Biochemist: What surface does the binder cover on this MOSC domain-containing protein from a Chloroflexota bacterium?

Structural biologist: A patch of loops flanked by helices and strands, mixing arginines with aromatic and other nonpolar groups. The structures are computed, and every effect comes from assessing a predicted interface, with nothing measured.

Biochemist: The target reads: MDGRVEAIHVADAAGSPMRSLERASLLAGIGIDGDRYADDSGRWSDHPAGDRQLTLVSGEVLDELNLPPGATRRNVTTSGVDLDALIGREFTIGAVRCRGERTCEPCTYLEGMIGRPILRDLAHRGGLRVSVLDDGEIAIGDRISPG

The starting design, a 66-residue helical minibinder, reads: QELTEDQSEFAIDAAQENLSQESYDKFILVVYEDGSSEEAAKFFKAVYEAVKNGEDLEDVLDKLFN

A model of the two together, with the target as the first chain:
């Protein structure tokens, strides 16, 4: 069963508020246009640990924790897909090829922003770091197809 | 002093990439399972400072684990 894009969020700069989008451009090797990491202005883009291109988070996990889409500062909120199953695999968001790289663990900055001790609740399900393989547009309602 | 978003994300990435599996598992256990929010912040800051200053990350965390 394919998943779906439920919400899209970006932040113009580190620490700035997340804003919602109906659609967004994904840029191969870069991430999601308009996000704090997309223009290599993030000082960590050259770090050996790898690129911070795109992040996904399970809408089901957010619902369980009573958090709205965008609250955990991930880019794409999903439904109907097991994000852990995408690690190491190609998949598509709409027509855009992507690859699941690794779990995004929640960071302590996030805990300060949300204002409650959520690290334990989000442990190992804070999201999925994703590499973008094609340029293309995605939109709310698009299918997420495990490859 | 609290880490910025960039510094905090750097810390978790650095821990994952630079620690032995054994040390990373301990870090994860303290930060995400057993520790308080205060303890998690201490570990994140220690990782960030250690890498920034060129310190041996394993040695720094061993002191915190004990």
């Amino acid at each position: 069963m394919d998943g779906r894009v439920e919400a899209i969020h970006v932040a113009d700069a580190a620490g700035s508020p997340m804003r919602s989008l109906e659609r967004a451009s994904l840029l191969a090797g870069i991430g999601i246009d308009g996000d704090r990491y997309a223009d290599d202005s993030g000082r960590w883009s050259d770090h050996p640990a790898g690129d911070r291109q795109l992040t996904l988070v399970s809408g089901e996990v957010l619902d369980e924790l009573n958090l709205p889409p965008g609250a955990t500062r991930r880019n794409v909120t999903t439904s109907g897909v097991d994000l852990d199953a995408l690690i190491g695999r190609e998949f598509t968001i709409g027509a855009v090829r992507c690859r699941g790289e690794r779990t995004c663990e929640p960071c302590t900055y996030l805990e300060g922003m949300i204002g409650r001790p959520i690290l334990r609740d989000l442990a190992h399900r804070g999201g999925l770091r994703v590499s973008v393989l094609d340029d293309g547009e995605i939109a709310i309602g698009d299918r997420i197809s495990p490859g | 002093q609290e880490l910025t978003e960039d510094q905090s994300e750097f810390a978790i990435d650095a821990a994952q990439e630079n620690l032995s599996q054994e040390s990373y598992d301990k870090f994860i256990l303290v930060v995400y399972e057993d520790g308080s929010s205060e303890e998690a912040a201490k570990f994140f800051k220690a990782v960030y400072e250690a890498v920034k200053n060129g310190e041996d990350l394993e040695d720094v965390l061993d002191k915190l684990f004990n």

Mutations are always in the binder, and the partners I name for them are the target's. The first step is E5L+E17L+Y32D+E33Q. E5 makes salt bridges with R36 and R73, and E17 has no steady partner. Y32 lies against E105, P106, L119 and A123, while E33 hydrogen-bonds to R120 and H124. What's the binding verdict?

Structural biologist: Unfavorable: weaker predicted binding, with no reliable placement on the target. Losing E5's charge or Y32's ring could explain it, but neither is isolated. The starting sequence remains the working design.

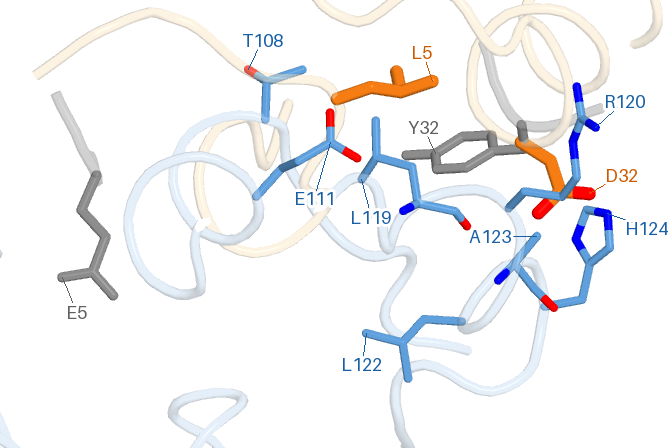
Y32D and E5L laid onto the earlier pose, with target L119, R120 and A123; close-ups show old side chains gray, new ones orange and target residues blue. These views use one predicted model apiece and draw its polar contacts as dashes; the text counts only contacts that most of the models share.

Biochemist: I28, in the second helix, only grazes H124. Would I28L tighten or loosen the grip?

Structural biologist: Neither, likely, in the prediction. Leucine rests against E105 and H124, but that extra contact apparently adds little, so it isn't kept.

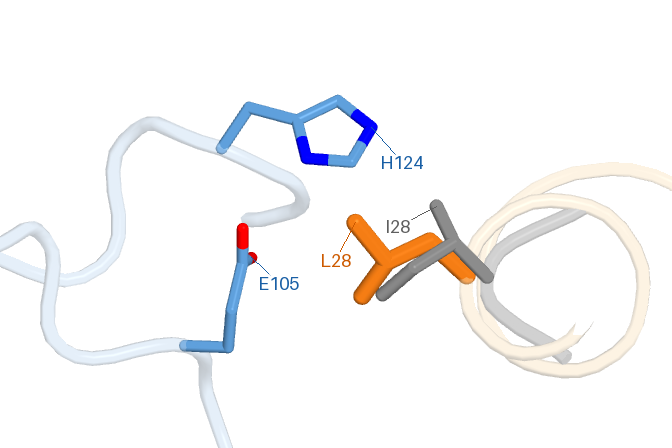
I28L with target E105 and H124.

Biochemist: I28M+E58D changes that same isoleucine and a fourth-helix glutamate with no steady partner. Is binding increased, decreased or unchanged?

Structural biologist: Increased, as modelled, and this becomes the working design. M28 only brushes E105 and H124, and D58 finds no partner. Elsewhere, binder F10 gains target P48 and A49, and binder E17 pairs with target R102, though binder Y32 loses target E105. A small resettling may help, but neither mutation can be credited alone.

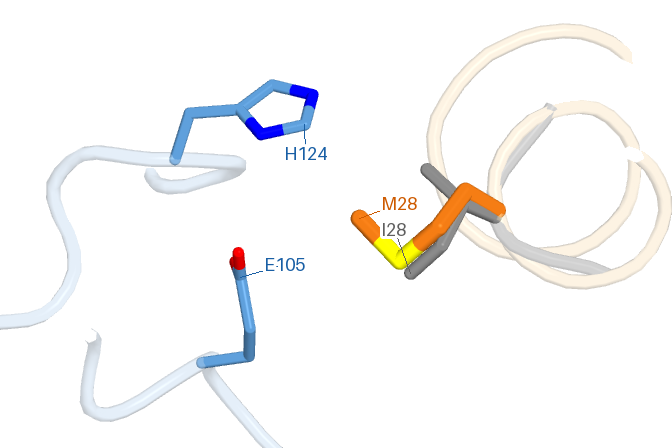
I28M with target E105 and H124.

Biochemist: Take L3V+E17W+N18M+M28N. L3 grazes Y109, E17 has its salt bridge to R102, N18 has no steady contact, and M28 brushes E105 and H124. Weaker or stronger?

Structural biologist: Much weaker, by prediction, with no dependable pose, so it's dropped. Trading a salt bridge for a bulky indole may hurt, as may a polar group at 28.

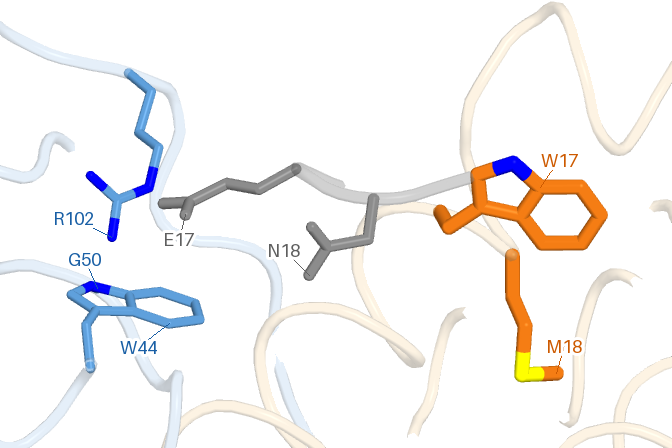
E17W and N18M laid onto the earlier pose, with target W44, G50 and R102.

Biochemist: Suppose someone swaps in just L3I, where leucine skims Y109. An upgrade?

Structural biologist: No, a predicted downgrade, so leucine stays. Isoleucine skims Y109 too, and the contacts don't explain the loss.

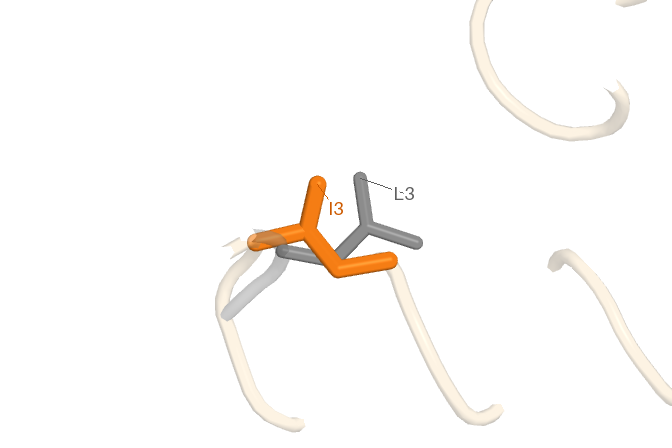
L3I, with no target residue close enough to draw.

Biochemist: In E5A+D13N+N18L+F44V, E5 bridges to R36 and R73, D13 to R102 and R129, N18 is free, and F44 sits on C107 and T108. The verdict?

Structural biologist: Very unfavorable: far weaker computed binding and no trustworthy pose. It's discarded. Two acids facing arginines disappear while a large nonpolar side chain shrinks, so there are several possible causes.

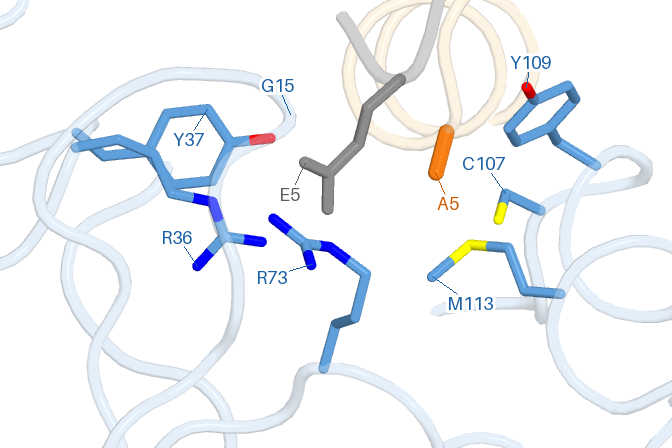
E5A with target G15, R36, R73 and Y109.

Biochemist: Now E5Y+A14V+E33N+V51W. Besides its salt bridges, E5 hydrogen-bonds to the G15 backbone. A14 has no steady partner, E33's backbone bonds to R120, and V51 touches P48. Tighter or looser?

Structural biologist: Far looser in the model, which can't place it with confidence, so the working design stands. Tyrosine can't supply the negative charge those arginines probably favor, although the other mutations could contribute.

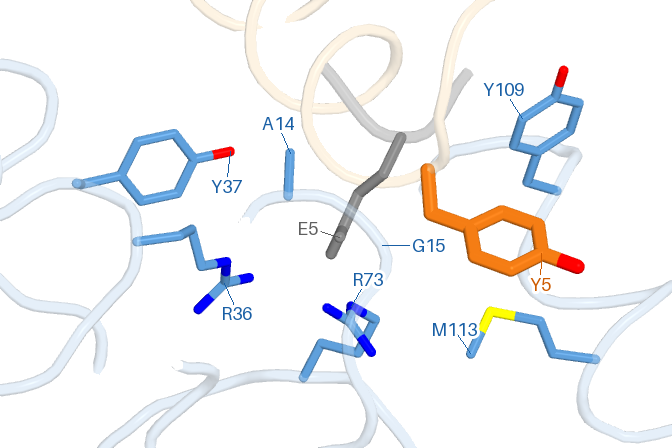
E5Y with target G15, R36, R73 and Y109.

Biochemist: How would you classify I12A+Y32W? I12 rests on E105. Y32 contacts P106, L119 and A123 and hydrogen-bonds to the P106 backbone.

Structural biologist: Predicted binding is decreased, with no convincing pose, and neither is kept. Alanine may leave a gap, or tryptophan, larger and lacking the hydroxyl, may fit tyrosine's site poorly.

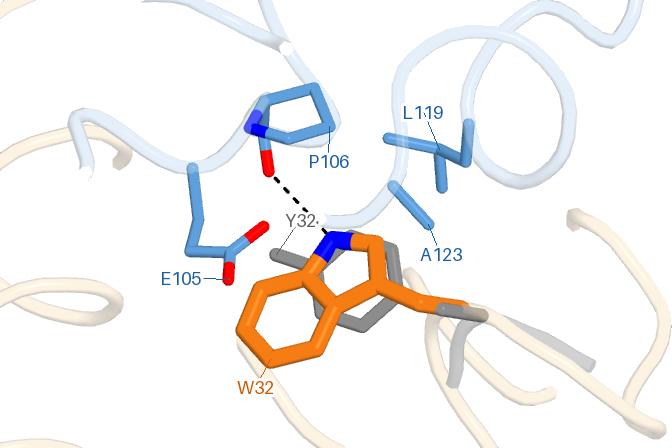
Y32W with target E105, P106, L119 and A123.

Biochemist: D13, in the first helix, touches A49 and makes salt bridges with R102 and R129. Weaker or stronger with D13T?

Structural biologist: Stronger, the prediction says, and it joins the working design. Threonine keeps A49 but gives up both bridges. Binder D6 gains a bridge to target R43, while binder E9 loses one to target R129. Perhaps a small neutral side chain suits this spot because burying a carboxylate costs more than its bridges repay.

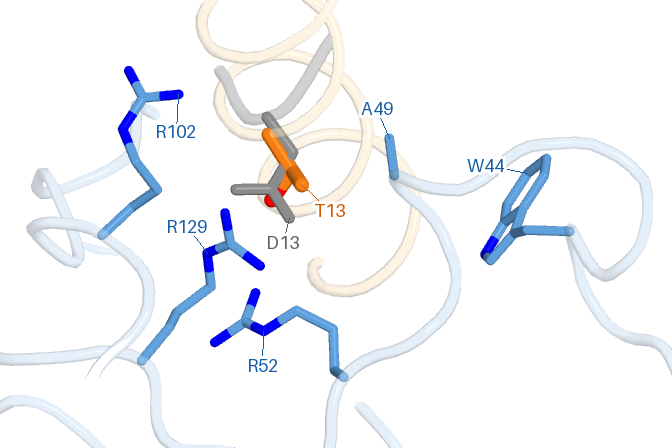
D13T with target A49, R52, R102 and R129.

Biochemist: E33, in the second helix, bonds to R120 through its backbone. Would E33P be an upgrade?

Structural biologist: No, a large predicted downgrade, so E33 stays. Proline only grazes R120, and binder E9 trades target R52 for R129. Having no amide hydrogen and a constrained backbone, proline may distort this part of the helix.

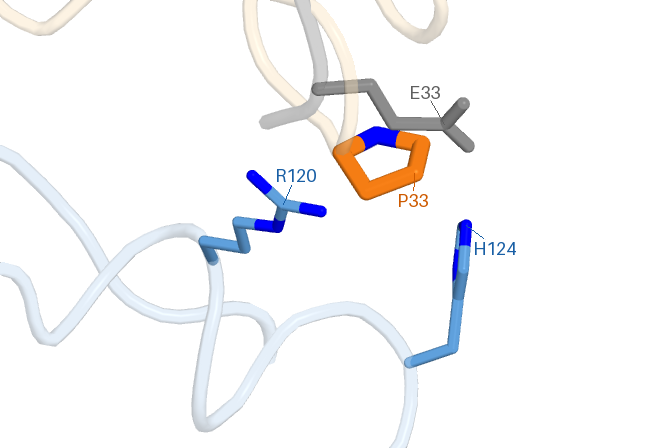
E33P with target R120 and H124.

Biochemist: What's the verdict on A11V+I12V+N18L+S37P? A11 and N18 have no steady partners, I12 rests on E105, and S37 hydrogen-bonds to E111.

Structural biologist: Favorable: stronger modelled binding, and all four carry forward. V12 touches both E105 and C107, and L18 reaches H47 and A49. V11 has no partner, and P37 just brushes E111. Binder T13 also gains a hydrogen bond to the target's A49 backbone and contact with R129. Closer nonpolar packing along the first helix is plausible, but the credit can't be divided.

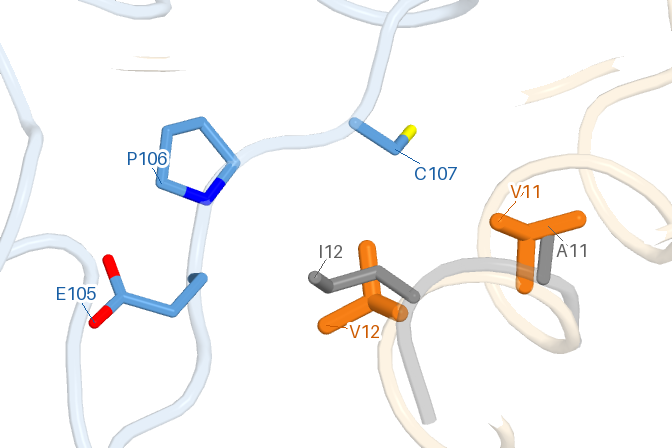
I12V and A11V with target E105, P106 and C107.

Biochemist: A15, also in the first helix, makes no steady target contact. Would A15L tighten or loosen the grip?

Structural biologist: It's predicted to tighten it, and enters the working design. Leucine has no target partner either. Binder F10 and T13 gain contact with target A49, and binder M28 with target H124, while binder D6 and Q7 leave target W44 and binder E9 loses its bridge to target R52. The benefit looks indirect, perhaps through packing within the binder.

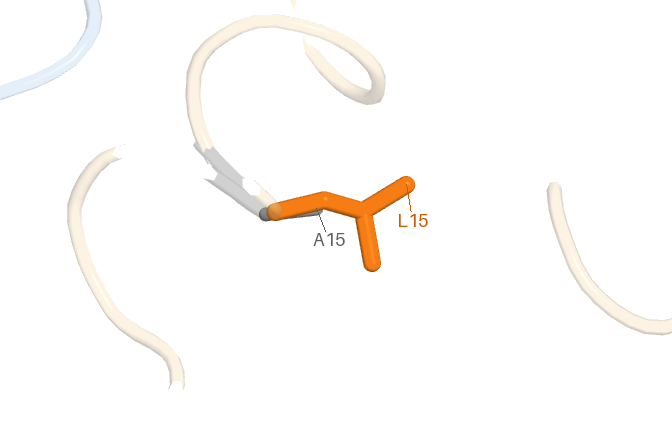
A15L, with no target residue close enough to draw.

Biochemist: L18 now only skims H47. Classify L18I: increased, decreased or unchanged?

Structural biologist: Sharply decreased, as computed, so leucine stays. Isoleucine settles against A49, and binder T13 loses its packing there. Branching next to the backbone may unsettle the helix or its fit against that loop.

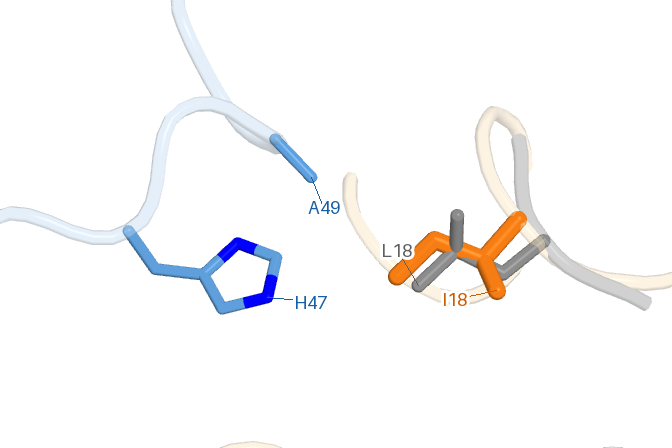
L18I with target H47 and A49.

Biochemist: Consider S8G+F10K+E33K+F44Y. S8 hydrogen-bonds to T108 and the Y109 backbone, and F10 lies against W44, H47, A49 and G50. E33 bonds to H124, and F44 covers C107 and T108. Weaker or stronger?

Structural biologist: Much weaker in the prediction, with no reliable pose, and it's set aside. Glycine removes a bonding hydroxyl, and the lysines bring positive charge toward an arginine-rich surface. Either could contribute.

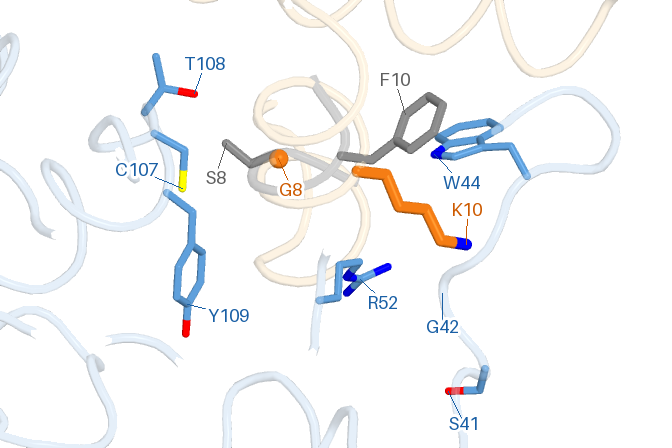
F10K and S8G with target W44, R52, T108 and Y109.

Biochemist: The binder's A14 lightly touches A49. Is A14V alone an upgrade?

Structural biologist: No, a steep predicted downgrade, so alanine stays. Valine brushes H47 and A49, and binder E17 gains a bridge to target R102. But binder T13 loses its bond to target A49 and its contact with R129, and binder Q16 loses its backbone bond to target R102. The added bulk probably nudges the helix out of position.

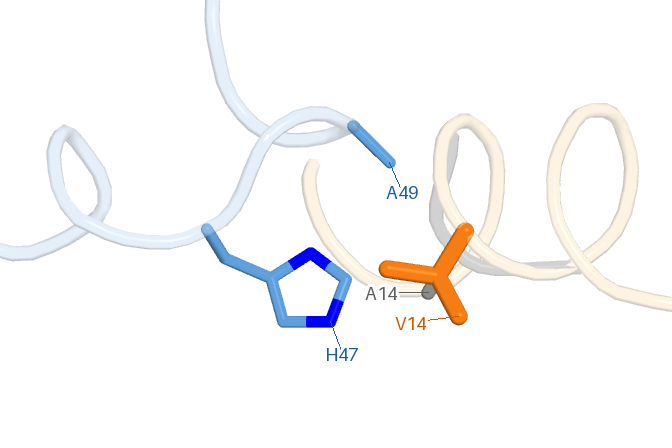
A14V with target H47 and A49.

Biochemist: And the verdict on F10L, where the ring meets W44, H47, A49 and G50?

Structural biologist: Strongly unfavorable: much weaker predicted binding and no credible placement. F10 stays. Leucine is still nonpolar, so this loop seems to need the ring's size or flat shape.

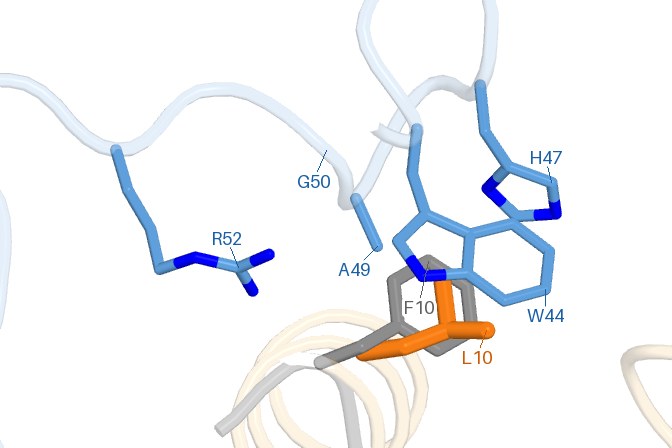
F10L laid onto the earlier pose, with target W44, H47, A49 and G50.

Biochemist: F44, in the third helix, sits on C107 and T108. Would F44Y by itself tighten or loosen the grip?

Structural biologist: Loosen it, in the model, so it isn't adopted. Tyrosine keeps both contacts and adds a hydrogen bond to the P106 backbone. That bond may not repay stripping water from the hydroxyl.

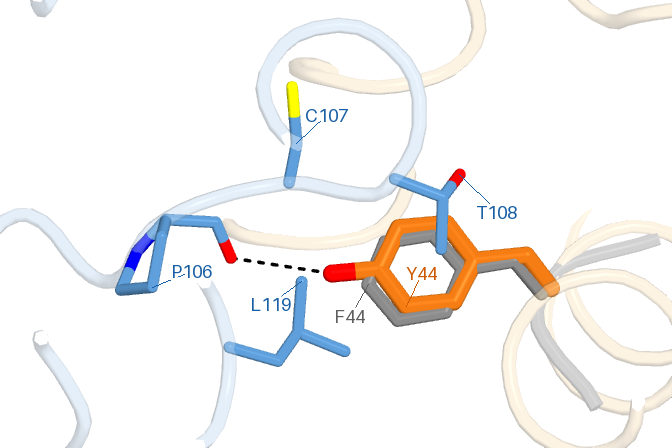
F44Y with target P106, C107, T108 and L119.

Biochemist: Classify E9I+T13W+P37H+Y48M. E9 bridges to R74 and touches R52 and C107, and T13 contacts A49 and R129. P37 rests on E111, and Y48 on W44.

Structural biologist: Greatly decreased predicted binding, with no dependable pose, so the working design holds. A lost salt bridge and a tryptophan crowding threonine's site are plausible causes, though neither is isolated.

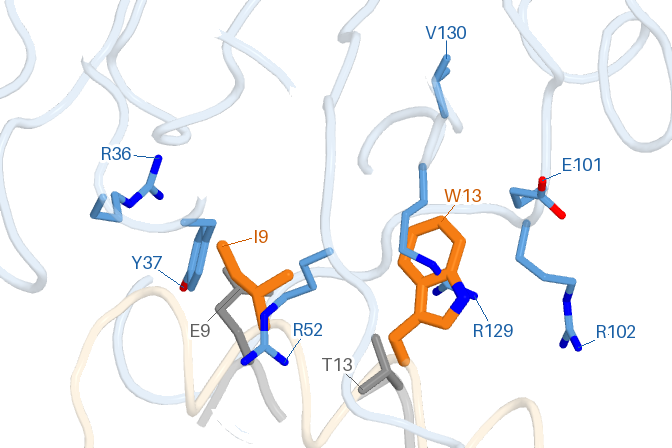
E9I and T13W laid onto the earlier pose, with target R52, R102 and R129.

Biochemist: Which design comes out best overall?

Structural biologist: The one carrying A11V+I12V+D13T+A15L+N18L+I28M+S37P+E58D. It's predicted to bind far better than the start, with a confidently modelled interface.

Its sequence is: QELTEDQSEFVVTALQELLSQESYDKFMLVVYEDGSPEEAAKFFKAVYEAVKNGEDLDDVLDKLFN

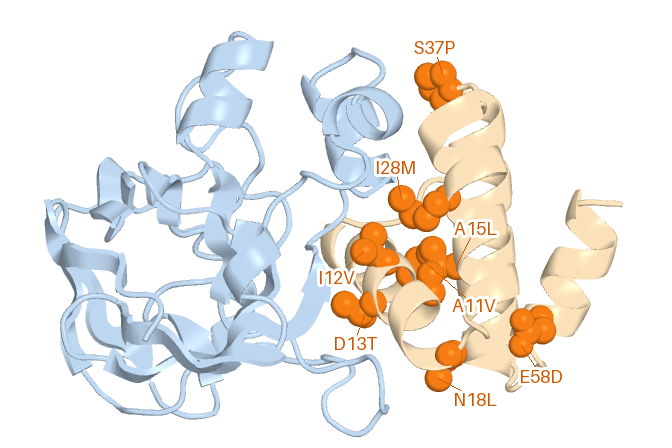
The final complex, with the target pale blue, the binder pale orange and side chains that differ from the start as orange spheres.

Biochemist: So what does this target want from a binder?

Structural biologist: The predictions favor a first helix that carries most of the interface. Binder acids E5 and E9 face target R36, R73 and R74, and binder S8 hydrogen-bonds to target T108 and Y109, though these are only ever changed in combinations. Single mutations give firmer support for phenylalanine at binder position 10 against the target's W44–G50 loop, threonine over aspartate at 13, a small alanine at 14, and leucine at 15 and 18.

Beyond that helix, the favored design sets binder Y32 against target P106, L119 and A123, binder E33 by target H124, and binder F44 on target C107 and T108.

The predictions argue against isoleucine at binder positions 3 and 18, valine at 14, losing the ring at 10, proline at 33 and a hydroxyl on the ring at 44. They favor a close fit over simply adding salt bridges or hydrogen bonds.